User: A tyrosine sits between a proline and a phenylalanine on the surface of my target, a polymerase beta nucleotidyltransferase domain-containing protein from candidate phyla bacteria. I have a nanobody modelled against that patch.

Target: MFSMLDRYIPQIKEVIKDFDPSLRNRYFIFGSSISKERFNDIDIGVIGANASGIRVSDLKEKIEDTTIPYFFDIIDFDSAEKSFTDYVFNNKVLWMN

Starting nanobody: QVQLQESGGGLVQAGGSLRLSCAASGTDFSILLMGWYRQAPGKEREFVAAIKGDGSTKYADSVKGRFTISRDNAKNTVYLQMNSLKPEDTAVYYCAVLGLYLGSSDFQDYWGQGTQVTVSS

How does it sit?

Expert: With each chain numbered sequentially, the nanobody's CDR2 and nearby residues cover the target's Pro69, Tyr70 and Phe71, while CDR3 reaches Ser3, Met4 and Leu5. Every structure and outcome here is computed, so better or worse reflects a prediction rather than an experiment. Each design mutates the nanobody and is compared with the best design so far.

User: The nanobody's Ala50 grazes target Pro69, and its Phe107 rests on Leu5 and Ile42. How does A50K+F107L affect predicted recognition?

Expert: Predicted recognition suffers greatly, and no reliable pose emerges. Lysine may crowd Pro69, or leucine may underfill the hydrophobic patch, but this design cannot separate the two.

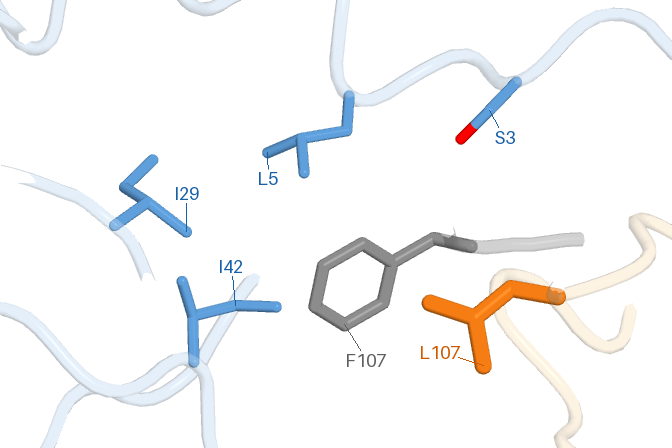
F107L overlaid on the earlier pose near target Leu5, Ile29 and Ile42, with the old side chain gray, the new one orange and target residues blue. These views use one predicted model apiece and draw its polar contacts as dashes; the text counts only contacts that most of the models share.

User: In CDR2, Ser56 and Lys58 both contact target Phe71. Lys58 also forms a salt bridge with Glu64 and hydrogen bonds to the backbone of Ile68 and Tyr70. Does S56G+K58D reduce predicted binding?

Expert: Yes, predicted binding falls sharply, with no dependable pose. Aspartate plausibly repels Glu64 and cannot donate those hydrogen bonds, though the glycine may contribute too.

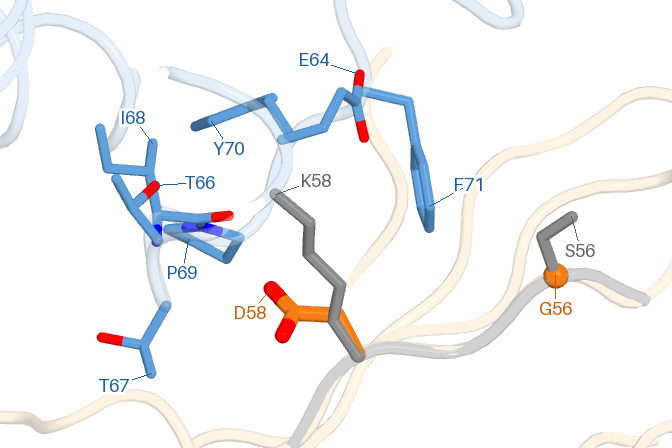
S56G+K58D overlaid on the earlier pose near target Glu64, Ile68, Tyr70 and Phe71.

User: Should K58R, at that same lysine, be considered a predicted gain-of-binding variant?

Expert: No, it is predicted to lose binding, and its placement is uncertain. Positive charge alone seems insufficient: arginine's broad, flat tip may not fit where lysine's compact one meets the target backbone.

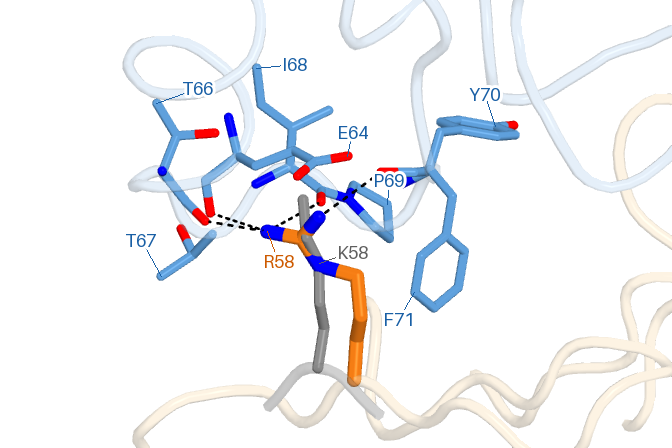
K58R with target Glu64, Ile68, Tyr70 and Phe71.

User: Should I expect A50T alone, where alanine skims target Pro69, to leave binding intact or change it?

Expert: The prediction is a change for the better, making this the best design so far. Thr50 lies against Pro69 and hydrogen bonds to its backbone, suggesting that a small polar side chain suits the gap. The nanobody also gains contacts from Ile31 to Phe39, Gly53 to Asn40 and Lys58 to Pro69.

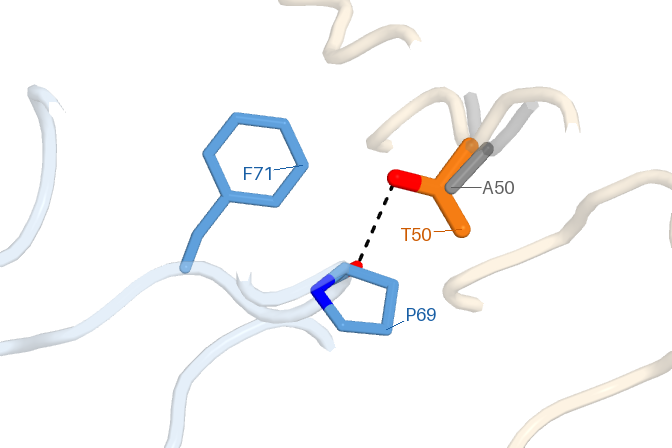
A50T with target Pro69 and Phe71.

User: With Thr50 carried forward, help me understand L98Y. This CDR3 leucine leans on target Tyr70.

Expert: Modelled recognition suffers badly, and no convincing complex forms. A rigid aromatic ring may be too bulky beside Tyr70.

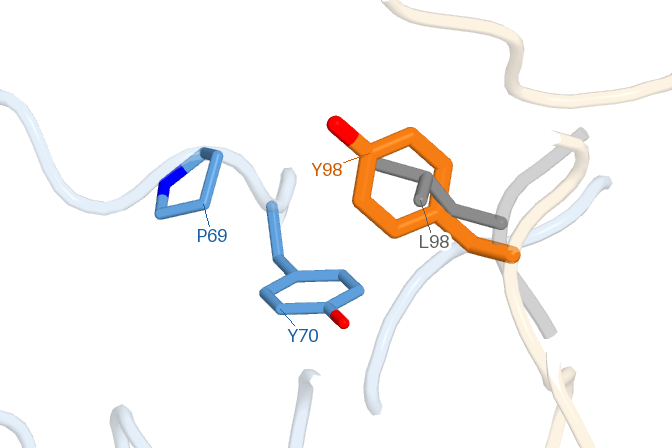
L98Y with target Pro69 and Tyr70.

User: CDR2's Lys52 pairs with target Asp41 and touches Asn40 and Phe71, while Asp54 has no consistent partner. Does K52T+D54N reduce predicted binding?

Expert: Yes, predicted binding drops steeply, leaving no trustworthy pose. Threonine lacks the charge and reach to pair with Asp41, a likely cause, although neither mutation is isolated.

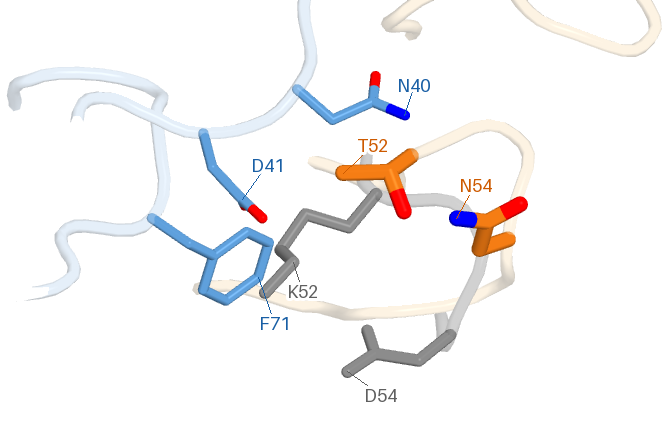
K52T+D54N with target Asn40, Asp41 and Phe71.

User: Asp109 in CDR3 touches target Ser3 and hydrogen bonds to the Met4 backbone. Is D109T a predicted gain-of-binding variant?

Expert: No, computed binding declines. Thr109 touches Met4 without the hydrogen bond, and the nanobody's Ile31 and Gly53 lose their contacts with Phe39 and Asn40. New contacts from Leu100 to target Ile42 and Leu102 to Phe30 do not compensate. A carboxylate probably suits the backbone NH at this helix start better.

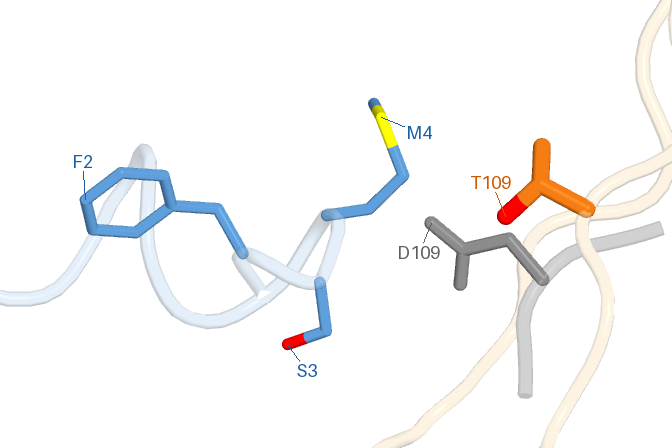
D109T with target Phe2, Ser3 and Met4.

User: Ile31 in CDR1 meets target Phe39, and its backbone hydrogen bonds to Asn40. Should I expect I31F to leave binding intact?

Expert: Yes, predicted binding stays about level, and the mutation is not kept. Phe31 only brushes Arg38, Phe39 and Asn40, and the nanobody's Gly53 loses its bond to Asn40. This edge seems to tolerate bulk without rewarding it.

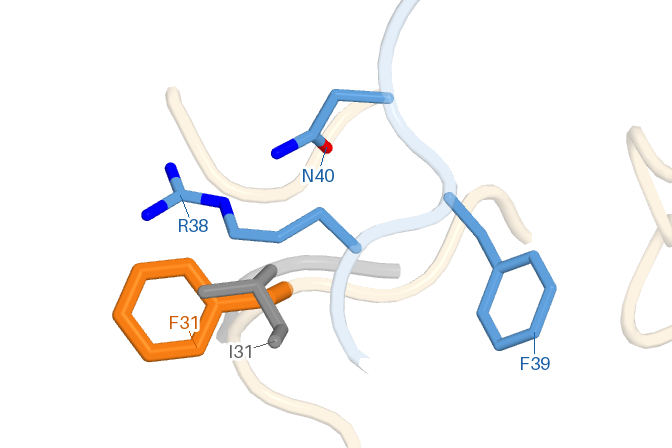
I31F with target Arg38, Phe39 and Asn40.

User: How does G53S affect predicted recognition? This CDR2 glycine bonds to target Asn40 through its backbone.

Expert: Recognition looks essentially the same in the prediction, so glycine stays. Serine keeps the backbone bond and adds a side-chain bond to Asn40, which may gain little over bonding to water.

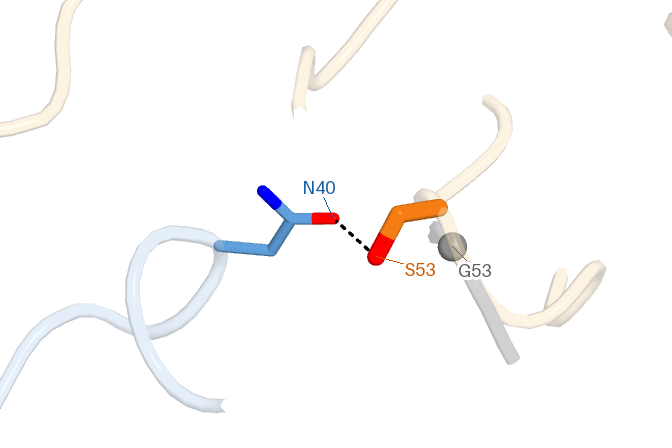
G53S with target Asn40.

User: Does D109M, replacing the aspartate that meets target Ser3 and Met4, reduce predicted binding?

Expert: Yes, the predicted loss is large. Met109 touches Met4, but the hydrogen bond disappears, the pose moves, and contacts with target Phe39 and Asn40 are lost. Hydrophobic contact apparently cannot replace the polar anchor.

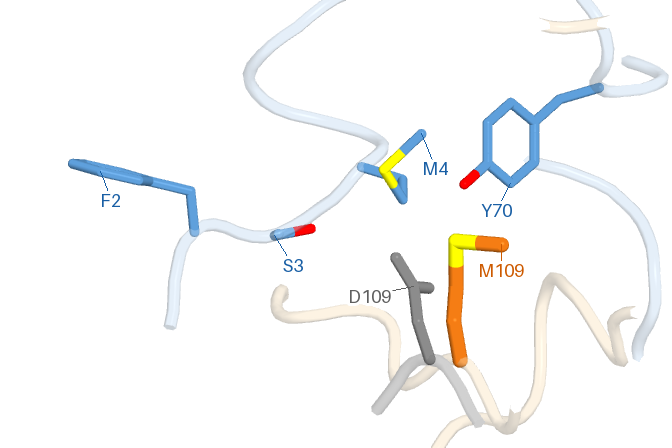
D109M with target Phe2, Ser3, Met4 and Tyr70.

User: CDR2's Tyr59 lightly touches target Thr67, and CDR3's Tyr101 skims Ser32 and Ser33. Should Y59E+Y101H count as a predicted gain?

Expert: No, it is predicted to lose binding. Glu59 still grazes Thr67, His101 contacts Phe39, and Asp109 gains a bond to Ser3. However, the nanobody's Ile31, Gly53 and Leu98 lose contacts with Phe39, Asn40 and Tyr70, respectively. Either mutation could be responsible.

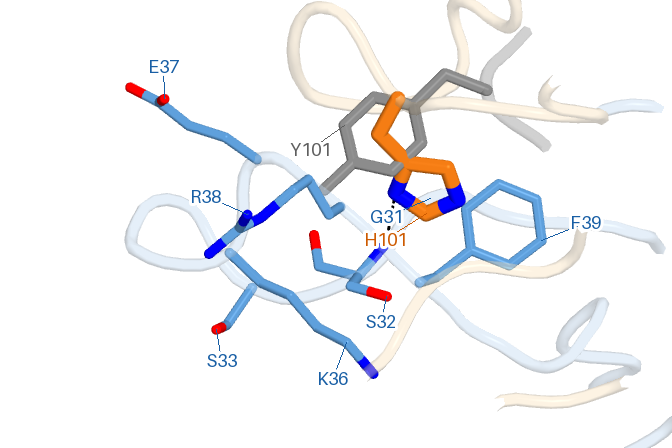
Y101H with target Ser32, Ser33 and Phe39.

User: Lys58 now meets target Glu64, Pro69 and Phe71, plus the backbone of Thr66, Ile68 and Tyr70. Should I expect K58F to change binding?

Expert: Yes, much for the worse in the prediction, with no credible pose. Phenylalanine offers neither charge nor hydrogen bond donors. Alongside the aspartate and arginine results, this suggests the site needs both lysine's chemistry and its shape.

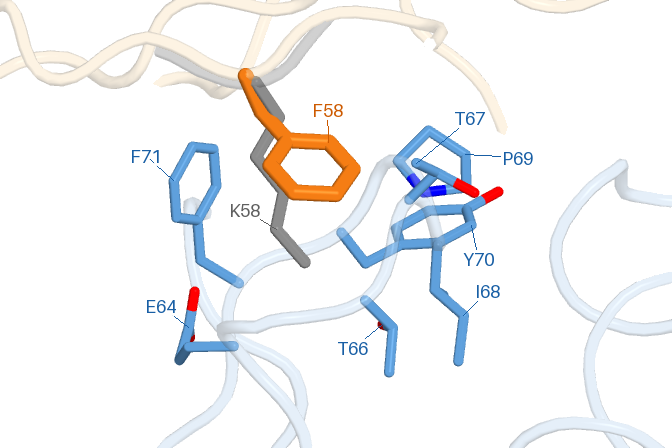
K58F overlaid on the earlier pose near target Glu64, Pro69, Tyr70 and Phe71.

User: What does D109W do to predicted recognition, at the aspartate beside target Ser3 and Met4?

Expert: Predicted recognition suffers severely, and the nanobody finds no reliable placement. Tryptophan cannot accept the backbone hydrogen bond and may also crowd the helix start.

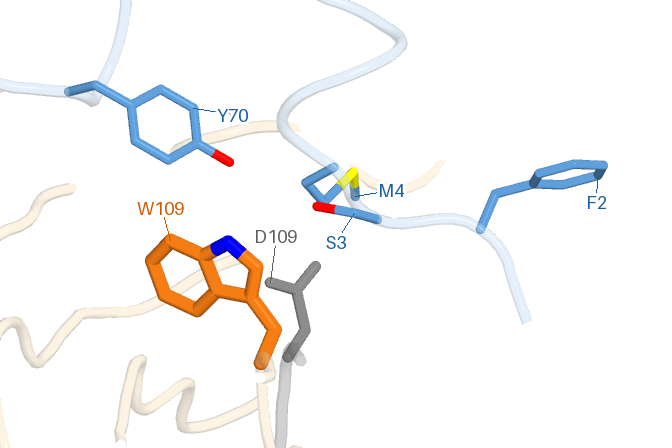
D109W overlaid on the earlier pose near target Ser3, Met4 and Tyr70.

User: Ser56 contacts target Phe71, while CDR3's Ser105 now has no stable contact. Does S56Q+S105G reduce predicted binding?

Expert: No, predicted binding increases, and this becomes the best design so far. Gln56 lies on Phe71, and Gly105 grazes Lys92. The pose shifts: the nanobody's Lys52 and Asp54 reach Phe39, Ile31 now bonds to Asn40's backbone, and Lys52 and Gly53 release Asn40. Glutamine may cover the ring better, or glycine may relax CDR3, so credit belongs to the pair.

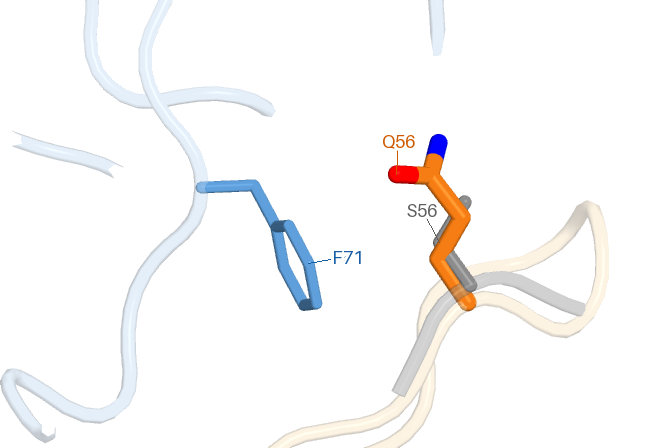
S56Q with target Phe71.

User: With those carried forward, Tyr59 still skims target Thr67, and Tyr101 rests on Gly31 and Ser32. Is Y59L+Y101K a predicted gain-of-binding variant?

Expert: No, it loses a great deal of predicted binding. Leu59 grazes Thr67, Lys101 finds no lasting partner, and the pose moves. The nanobody's Lys52 regains Asn40, but Ile31 loses Lys36 and Asn40, and framework Arg45 loses Arg7. Removing the ring from Gly31 and Ser32 may matter, but so may Leu59.

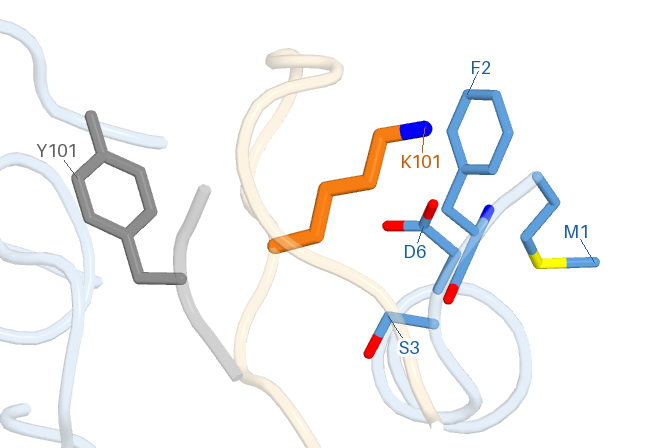
Y101K, with the old binder overlaid on the new pose, near target Met1, Phe2, Ser3 and Asp6.

User: Should I expect Y59E alone to leave binding intact, given the tyrosine's light contact with target Thr67?

Expert: A change for the worse is predicted. Glu59 has no regular partner, the nanobody's Lys52 and Asp54 leave Phe39, and Leu98 loses a backbone bond to Asn40. The local contacts do not explain this, though tyrosine might support CDR2's shape.

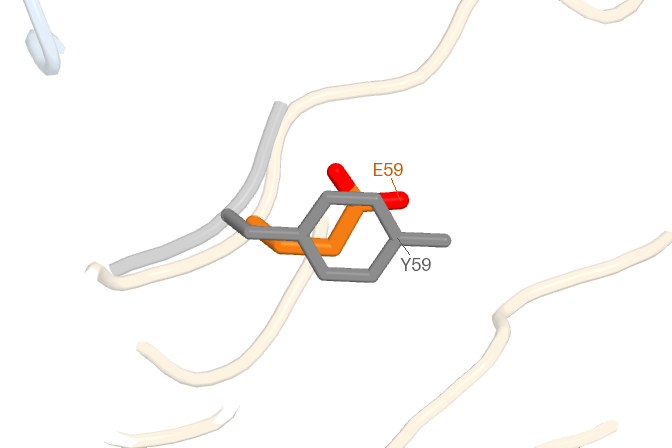
Y59E, with no target residue close enough to be drawn.

User: Leu98 now bonds to target Asn40 through its backbone. How does L98M affect predicted recognition?

Expert: Modelled recognition is about the same, so leucine stays. Met98 keeps that bond and touches Met4 and Tyr70, while the nanobody's Lys58 loses Pro69. A flexible chain seems to fit where tyrosine does not.

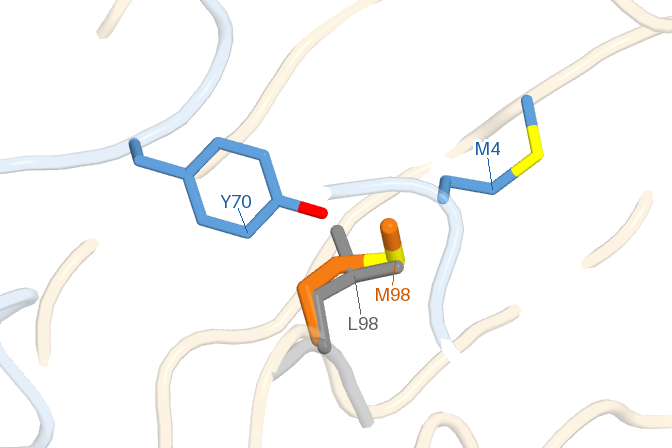
L98M with target Met4 and Tyr70.

User: Asp54 now lies against target Phe39. Does D54V reduce predicted binding?

Expert: Yes, predicted binding falls a long way. Despite being hydrophobic, Val54 makes no sustained contact. The nanobody's Ile31 loses Lys36 and Asn40, and Lys58 loses Pro69. Branched valine may distort a CDR2 turn that aspartate accommodates.

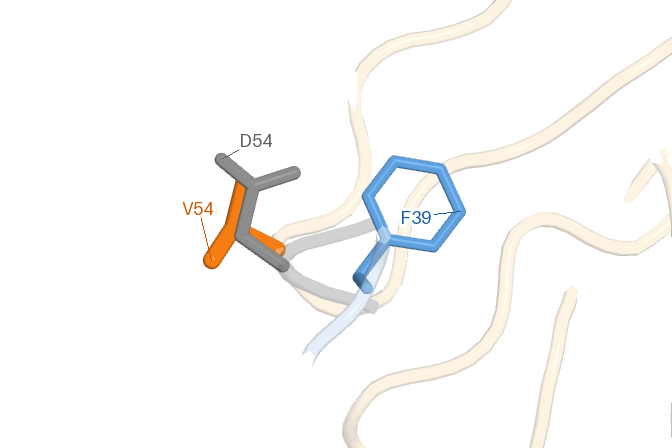
D54V with target Phe39.

User: Gly99 in CDR3 also bonds to target Asn40 through its backbone. Should G99A be considered a predicted gain-of-binding variant?

Expert: Yes, it is predicted to gain binding, and it is kept. Ala99 retains that bond and adds contact with Tyr70, although the nanobody's Ile31 loses Lys36. The methyl group probably fills a small gap and may steady the loop.

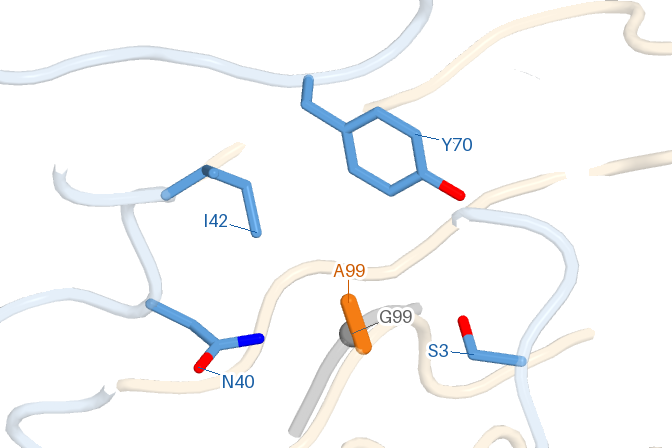
G99A with target Ser3, Asn40, Ile42 and Tyr70.

User: Which design comes out best overall?

Expert: The one carrying A50T+S56Q+G99A+S105G. Its predicted binding is far better than the starting nanobody's, and its interface is modelled with confidence.

Final nanobody: QVQLQESGGGLVQAGGSLRLSCAASGTDFSILLMGWYRQAPGKEREFVATIKGDGQTKYADSVKGRFTISRDNAKNTVYLQMNSLKPEDTAVYYCAVLALYLGSGDFQDYWGQGTQVTVSS

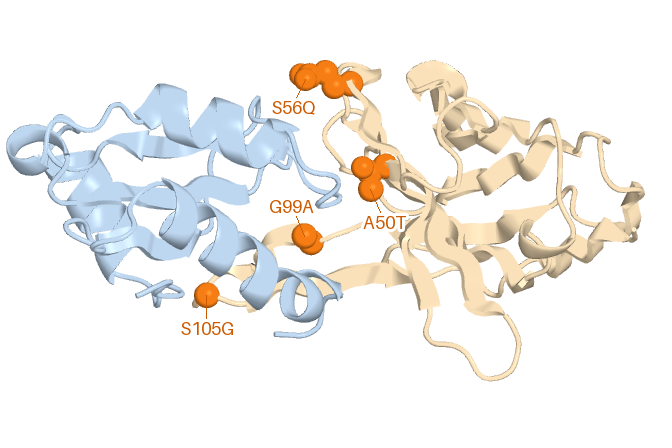
The whole final complex, with the target pale blue, the nanobody pale orange and the side chains that differ from the start as orange spheres.

User: What does this target want from a binder?

Expert: The predictions favor close, modestly sized packing around the target's Pro69, Tyr70 and Phe71. On the nanobody, that means a small hydrogen bond donor such as Thr50, a methyl at Ala99, and leucine or methionine at position 98, with Leu33 and Phe47 alongside. Gln56 and Gly105 are favored as a pair.

They also favor precise polar anchors. Lys58 bonds to the target's Ile68 and Tyr70 backbone, which it still does in the final model without the Glu64 salt bridge. Asp109 holds Ser3 and the Met4 backbone. Lys52 pairs with Asp41, and Phe107 covers Met1, Leu5 and Ile29, though these two are only mutated in combinations. The backbones of the nanobody's Ile31, Leu98 and Ala99 engage target Asn40.

The predictions argue against replacing Lys58, even with arginine, or trading Asp109 for a neutral residue. They also disfavor tyrosine at nanobody position 98, valine at 54 and glutamate at 59, while larger side chains at 31 and 53 bring no clear benefit.